Fitting a minibinder to a HigA family antidote protein

A protein surface that mixes charged side chains, small polar groups and exposed backbone poses a chemical problem: a binder has to displace water from those groups and repay them with suitable partners. The site considered here, a short loop and its flanking helices, belongs to a HigA family addiction module antidote protein from Spirochaetota.

Target sequence: MERKPSHPGELLLEEVMKPCGITVTAAAEALHVSRKQLSELVNQRCILTPEMAVRIGTWTRTSPEMWLGMQNTLSLWEARQQKRQPIQALAACKV

Starting sequence of the 92-residue helical minibinder: SNLFESLKEEMEEMSEEEQVEIMKDDVDIMANVNGNEADPEDLEKAAAIVAEILKEGETVEDAKELIEEFAERDPEFEKFKEALIDLFEQLQ

Structure prediction before any mutation:
Amino acid sequence: MERKPSHPGELLLEEVMKPCGITVTAAAEALHVSRKQLSELVNQRCILTPEMAVRIGTWTRTSPEMWLGMQNTLSLWEARQQKRQPIQALAACKV
Amino acid sequence: SNLFESLKEEMEEMSEEEQVEIMKDDVDIMANVNGNEADPEDLEKAAAIVAEILKEGETVEDAKELIEEFAERDPEFEKFKEALIDLFEQLQ
């Protein structure tokens, strides 16, 4: 995948919070997390954890799997960008 | 229960840089609702003013009055006036 996938924090900010006029302050209260933790998420400075995926999914009536899936897609893309020693593919297993 | 008081208490434990970052996010959201896109420098200045207003005002009504005063003195920040009033109303 050549294009960098969207961070789930961007989706939360741009498609939920901004359209509904919900501040980080109010959203953090609703999600029962610190303002700093939520600010870091919506500014794409931390990963979205499974716990946050459940909280956000409950709050927005969306699936936690959708939120966590976005993060997994991004995290895999970032891993593929890393420079690493070449890894040879495993030969077929012999019984 | 009261987001205004909760935010004031939390800010006492933050550095000035952290205070501005939190307020910048909230100002950005409320400015977007009011159709006022702002460049990052304007957002940072407005956020710093909001952080000071939050420290000085004892109530949401005090904070709204301070916003009116700042807007009268600084035409550059008048465009944020409605967004900032909405921000503090959400904290009630």

All structures and outcomes described here were computed predictions, untested by experiment.

At the start, the binder's second helix lay across the target's Gly21 to Thr23 loop and reached target Lys18, Arg35, Ser39 and Asn43. Its first helix met target Ala26, Glu29 and Arg35, and its fifth met the loop and the residues just beyond. Each variant was made from the best design so far, and mutations always refer to the binder.

Binding after Asp26Glu + Ile29Tyr was predicted to be far worse than that of the starting design. In the second helix, Asp26 had hydrogen bonded to target Thr25 and the Val24 backbone, while Ile29 had nestled against target Leu13, Lys18 and the loop. The variant could not be placed reliably, perhaps because the larger side chains crowded this patch.

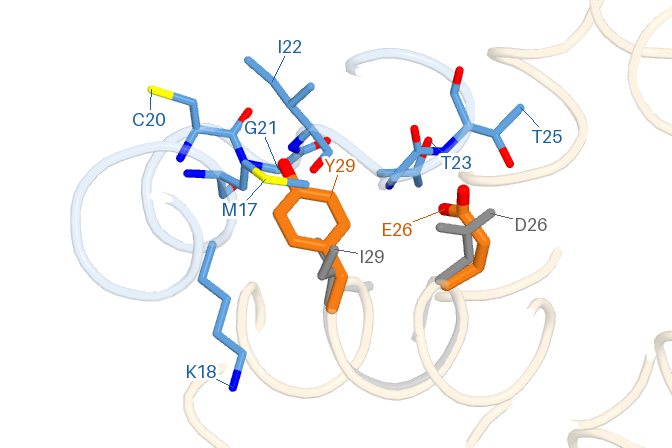
Asp26Glu + Ile29Tyr laid onto the earlier pose, with old side chains gray, new ones orange and target residues, including Lys18, Thr23 and Thr25, blue. Throughout, dashed lines are the polar contacts of just the one model drawn; the text follows the consensus of the predictions, so the two can differ.

Introducing Ile29Tyr + Leu91Ile was predicted to lower binding sharply. Leu91, in the fifth helix, had rested on target Thr25, and again no dependable complex emerged. The recurrence of tyrosine suggested that an aromatic ring was too bulky at position 29, although it was never tested alone.

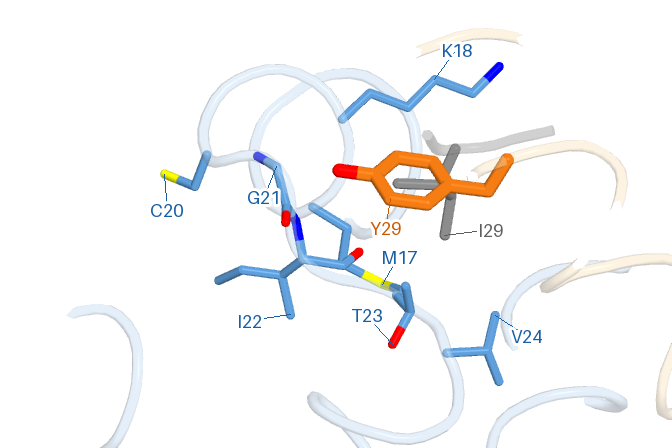
Ile29Tyr beside target Met17, Lys18 and the Gly21 to Thr23 loop.

For Ser6Gln + Ile22Met + Asp25Glu, the prediction was improved binding, and this became the best design so far. Glu25 kept the aspartate's hydrogen bonds to target Ser39 and Asn43 and added a salt bridge to target Arg35, plausibly through its longer reach. Met22 still lay against that arginine and added a backbone hydrogen bond to it, while binder Asp26 also paired with its charge. In exchange, positions 6, 7 and 10 of the first helix largely released Arg35. The second helix may have offered the arginine a better home, but no single mutation could be credited.

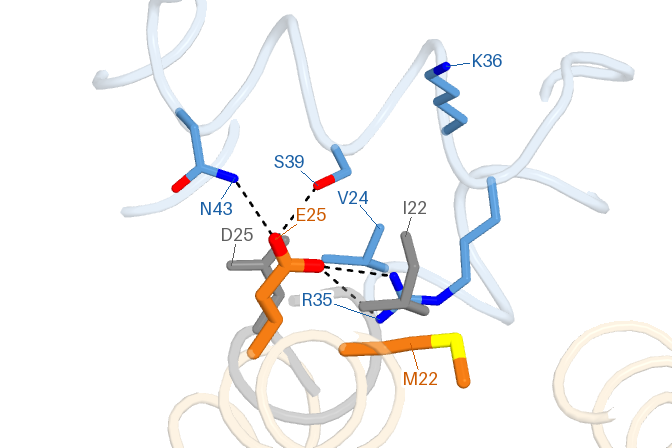
Ile22Met + Asp25Glu with target Arg35, Ser39 and Asn43.

Modelled binding after Met22Glu + Val33Asn + Gln90Leu was much weaker. Met22 had lain against target Arg35 and Val33 against target Gly21, while Gln90 in the fifth helix had hydrogen bonded to the target loop's backbone and Thr23 side chain. Leucine cannot supply those bonds, one possible reason that no convincing arrangement was found.

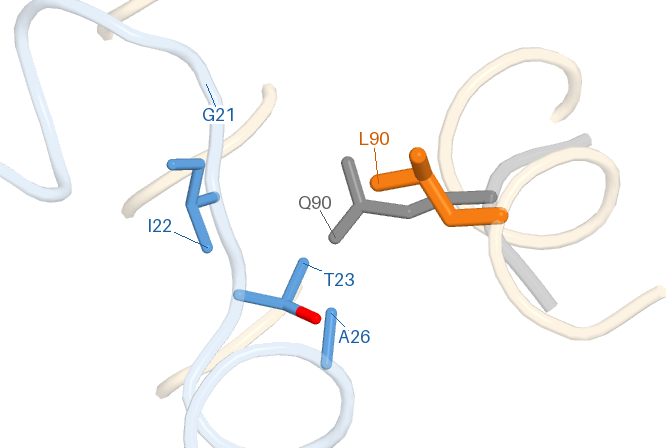
Gln90Leu near target Gly21, Thr23 and Ala26.

In the Glu5Gln + Glu13Gly + Asn32Ala variant, the binder's predicted hold was about unchanged, and the mutations were not kept. Positions 5 and 13 in the first helix had no lasting target contact before or after. Ala32 only grazed target Lys18, where asparagine had packed, suggesting that the amide contributed little.

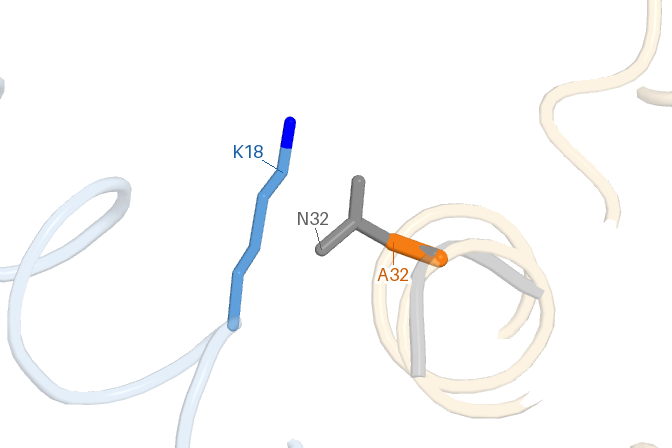
Asn32Ala beside target Lys18.

Binding after Asn32Ala + Val33Gly was computed to be better than that of the best design so far, and both mutations were carried forward. Gly33 gave up the valine's contact with target Gly21 and brushed target Lys18, against which Ala32 now settled. Since Asn32Ala had brought no gain in the previous combination, trimming position 33 may have helped the second helix sit closer.

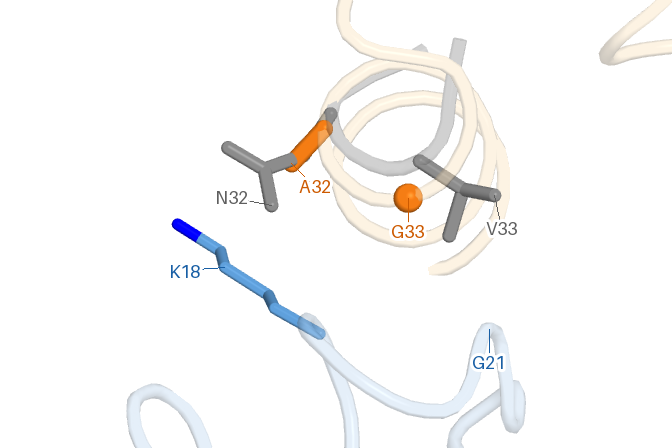
Asn32Ala + Val33Gly with target Lys18 and Gly21.

Introducing Glu25Ala + Asp26Asn + Met30Gln greatly lowered predicted binding. It removed both negative charges paired with target Arg35 and put a polar amide where Met30 had covered target Gly21 and Thr23. The new contacts could not be established, but leaving the arginine without its partners was a likely cost.

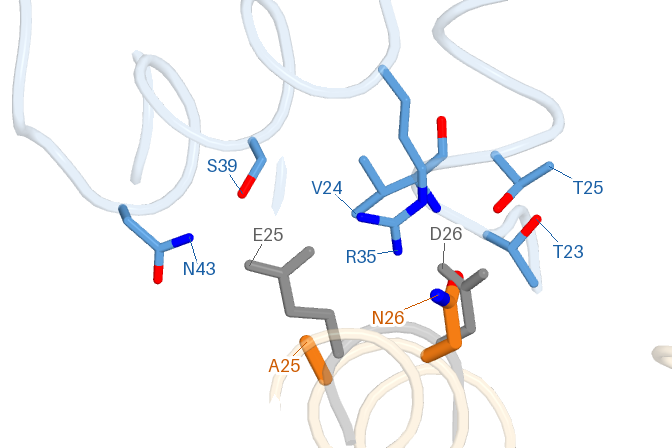
Glu25Ala + Asp26Asn laid onto the earlier pose near target Thr25, Arg35, Ser39 and Asn43.

For Gln6Lys + Glu10Asp + Asp26His, the prediction was severely weakened binding. Gln6 and Glu10 had only skimmed the target, whereas Asp26 had linked target Val24, Thr25 and Arg35. With no reliable structure to inspect, suspicion fell on histidine, a larger and mostly neutral ring in place of a compact acid.

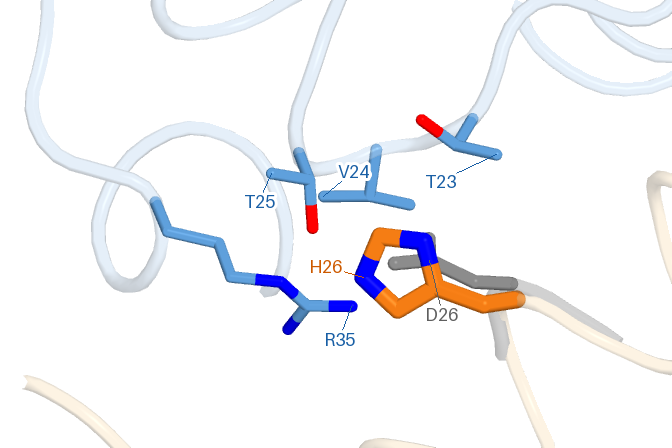
Asp26His laid onto the earlier pose among target Thr23, Val24, Thr25 and Arg35.

Binding after Gln6Ala + Glu25Ile + Leu87Asn was expected to be much weaker. Gln6 and Leu87 had made only glancing contacts, with target Glu29 and Thr23 respectively. The binder's position became uncertain, probably in part because isoleucine could offer neither a charge to target Arg35 nor side-chain hydrogen bonds to Ser39 and Asn43.

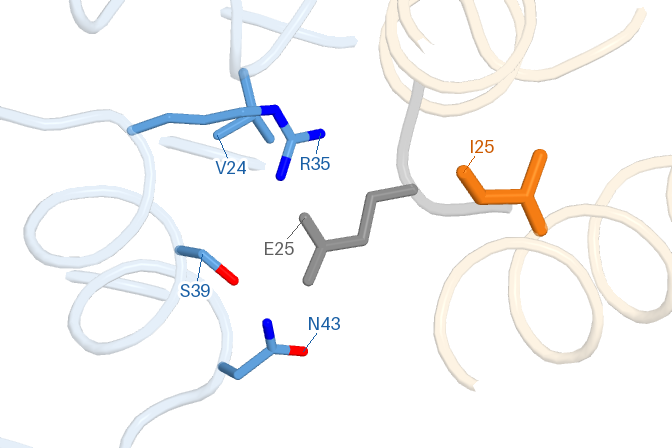
Glu25Ile laid onto the earlier pose facing target Arg35, Ser39 and Asn43.

In the Glu25Gln + Met30Leu + Leu91Ile variant, the modelled hold on the target was far weaker. Leu30 and Ile91 kept their predecessors' partners, though binder Leu3 and Ile29 lost some packing. Gln25 touched target Val24 and still bonded to Asn43, but lost Arg35 and Ser39. Glutamine is nearly the shape of glutamate, so this pointed to a need for the charge, without excluding a cost from the other mutations.

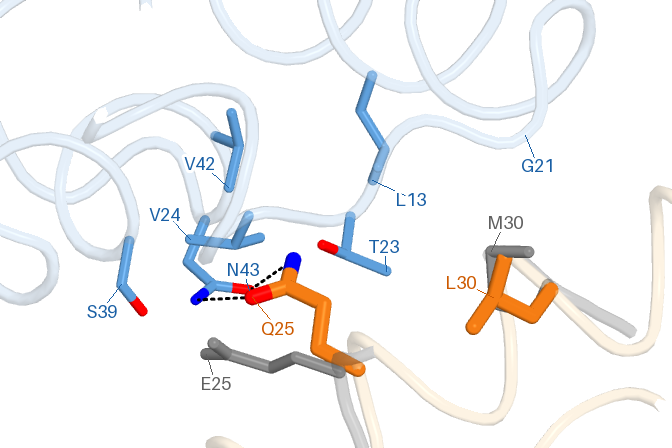
Glu25Gln + Met30Leu with target Gly21, Thr23, Val24, Ser39 and Asn43.

Predicted binding after Asp28Ser + Met30Val was on par with that of the best design so far, which stayed in place. Ser28 lost the salt bridge to target Lys18, and Val30 only skimmed the loop that methionine had covered. Meanwhile, binder Gly33 formed a backbone-to-backbone hydrogen bond with Lys18, which may have offset those losses. Exposed salt bridges also often contribute little, since water competes for both charges.

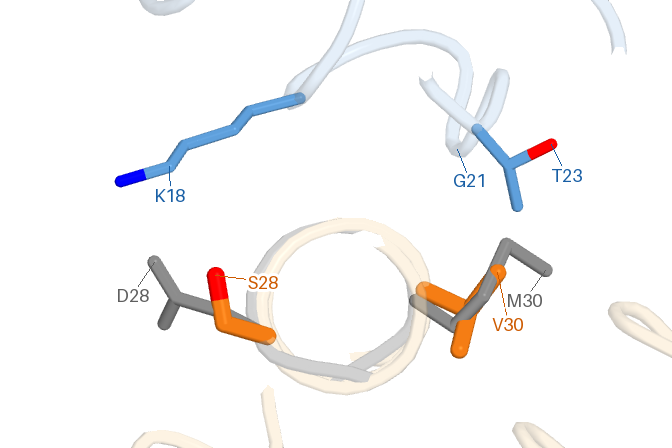
Asp28Ser + Met30Val near target Lys18, Gly21 and Thr23.

Introducing Met22Arg + Glu25Asp + Asp26Thr was computed to lower binding steeply. All three positions had engaged target Arg35, and the variant found no settled placement. Aspartate at position 25 had been tolerated in the starting design, so the likelier problems were a positive charge beside the target's arginine and the loss of the acid at position 26.

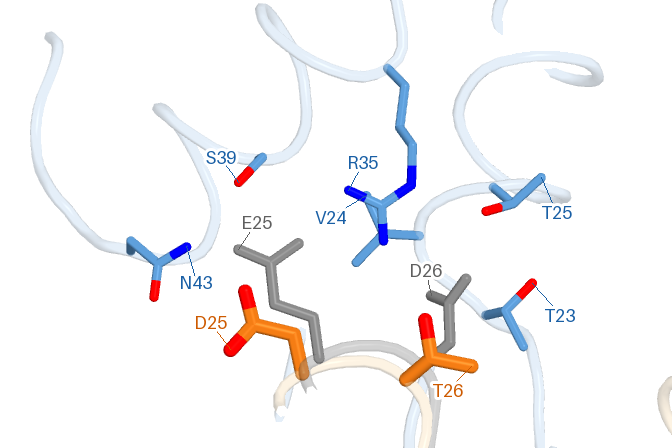
Glu25Asp + Asp26Thr laid onto the earlier pose near target Thr25, Arg35, Ser39 and Asn43.

For Glu25Gln + Asp26Tyr + Leu91Gln, the prediction was greatly weakened binding. Both acids facing target Arg35 were again removed, and the leucine on target Thr25 became polar. No trustworthy complex resulted, consistent with lost charge pairing and perhaps crowding by the tyrosine.

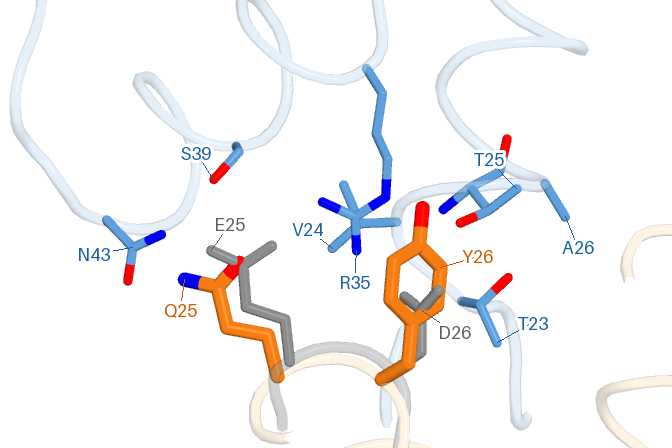
Glu25Gln + Asp26Tyr laid onto the earlier pose near target Thr23, Thr25, Arg35 and Asn43.

Computed binding after Leu3Val + Glu10Asp + Ile29Leu was far weaker. Leu29 still reached target Leu13, Met17, Lys18 and Thr23, but lost Gly21 and Ile22 in the target's loop. The shorter Val3 kept target Glu29 while losing Thr25 and Ala26, and Asp10 made no lasting contact. Binder Asp28, Met30 and Leu91 lost contacts too. Even conservative swaps alter length and branching, which may have shifted how the helices were seated.

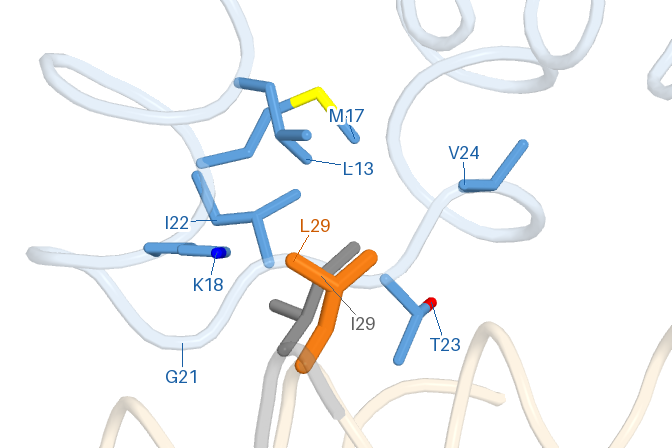
Ile29Leu among target Leu13, Met17, Lys18 and the Gly21 to Thr23 loop.

In the Gln6Lys + Met22Asp + Glu25Ser variant, the binder's expected hold was much weaker. Lys6 gained a salt bridge to target Glu29, and Asp22 paired with target Arg35 and bonded to Ser39. However, the methionine's packing was gone, and the short Ser25 reached only target Asn43. New charge pairs apparently could not replace what Met22 and Glu25 had supplied.

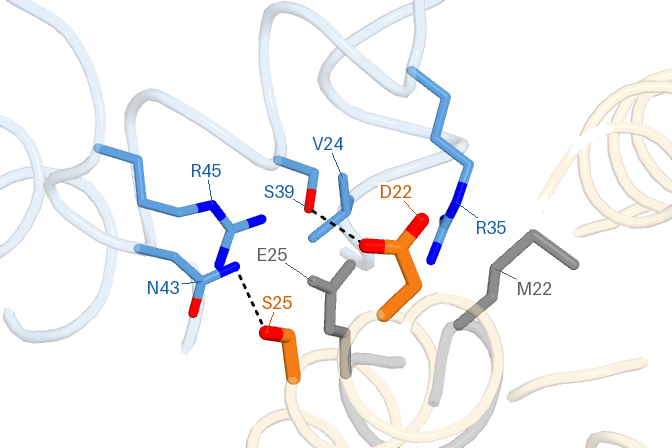
Met22Asp + Glu25Ser with target Arg35, Ser39 and Asn43.

Binding after Leu3Ser + Leu7Phe + Gly33Asp was predicted to be far worse than that of the best design so far. Leu3 had covered target Thr25, Ala26 and Glu29, while Leu7 had brushed target Thr25 and Arg35, and Gly33 target Lys18. Lost packing at position 3 or added bulk at the others could have been responsible, but the complex was too uncertain to tell.

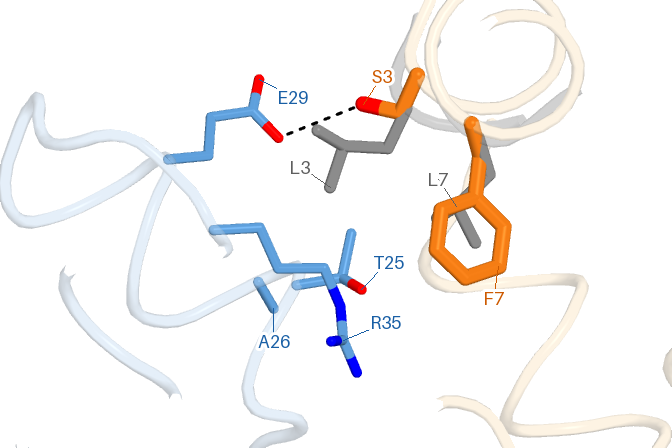
Leu3Ser + Leu7Phe near target Thr25, Ala26, Glu29 and Arg35.

Introducing Leu3Met + Gln6Glu + Met30Leu sharply lowered modelled binding. Met3 retained only target Glu29, and Glu6 brought a negative charge close to that same acid, where repulsion was likely. Leu30 preserved the packing on the target's loop, but binder Gln90 lost its hydrogen bond to the backbone of target Thr23.

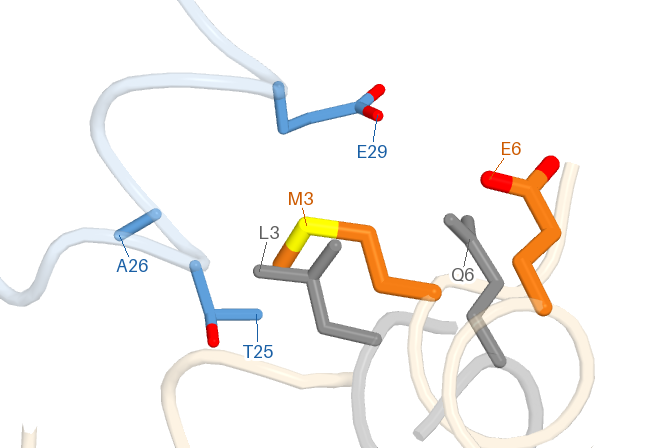
Leu3Met + Gln6Glu facing target Thr25, Ala26 and Glu29.

For Asp28Glu + Met30Pro + Ile67Val, the prediction was much weakened binding. Glu28 kept the salt bridge to target Lys18, Pro30 kept target Thr23 but lost Gly21, and position 67 in the fourth helix remained out of contact. These modest changes hardly explained so large a drop. Proline lacks a backbone hydrogen bond donor and may have distorted the second helix.

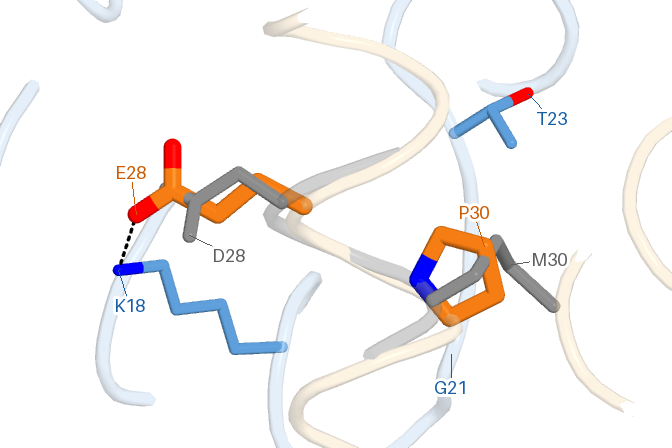
Asp28Glu + Met30Pro beside target Lys18, Gly21 and Thr23.

Predicted binding after Met30Val + Ala31Val + Gly57Ala was stronger, and all three mutations were kept. As in the earlier Val30 variant, contact with the target's loop lightened, binder Gly33 bonded to the backbone of target Lys18, and the salt bridge from position 28 disappeared. Neither Val31 in the second helix nor Ala57 in a binder loop steadily touched the target. They may have supported the binder's fold, but the contacts alone did not explain the gain.

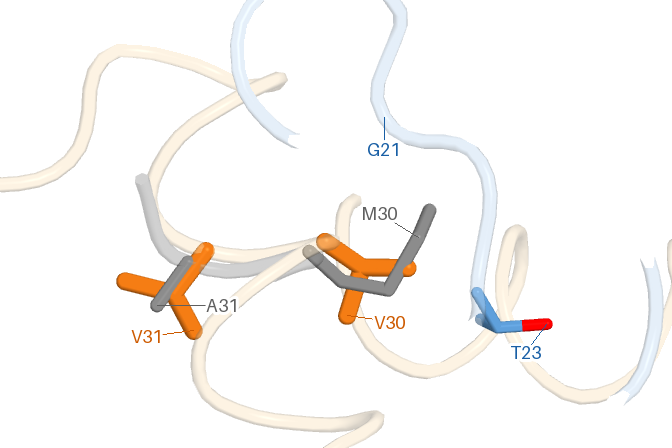
Met30Val + Ala31Val near target Gly21 and Thr23.

That variant was the best overall, with predicted binding far better than at the start. It carried Ser6Gln + Ile22Met + Asp25Glu + Met30Val + Ala31Val + Asn32Ala + Val33Gly + Gly57Ala.

Final sequence: SNLFEQLKEEMEEMSEEEQVEMMKEDVDIVVAGNGNEADPEDLEKAAAIVAEILKEAETVEDAKELIEEFAERDPEFEKFKEALIDLFEQLQ

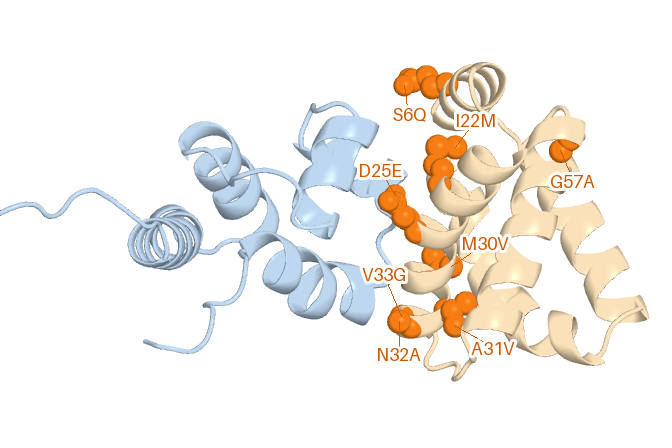
The whole final complex, with the target pale blue, the binder pale orange and side chains that differ from the start as orange spheres.

Taken together, the predictions favored a second helix that met target Arg35 with both charge and packing. That meant a long acid, Glu25, which also reached target Ser39 and Asn43, a compact acid, Asp26, which also bonded to target Thr25 and the Val24 backbone, and a flexible nonpolar Met22 along the arginine. Further along, they favored the branched Ile29 between target Leu13, Met17, Lys18 and the loop, with small Ala32 and Gly33 letting the backbones approach. On the flanks, the best design retained Gln90 to hydrogen bond with the loop, and Leu3 and Leu91 to cover target Thr25. Position 30 accepted valine, and the salt bridge from position 28 appeared dispensable.

The predictions disfavored variants that neutralized binder positions 25 or 26, put a charge at 22, replaced Ile29, Leu3 or Gln90, set an acid beside target Glu29, or placed proline in the second helix. Because every variant combined mutations, these preferences remained inferences, best supported where they recurred, as with the acids at positions 25 and 26.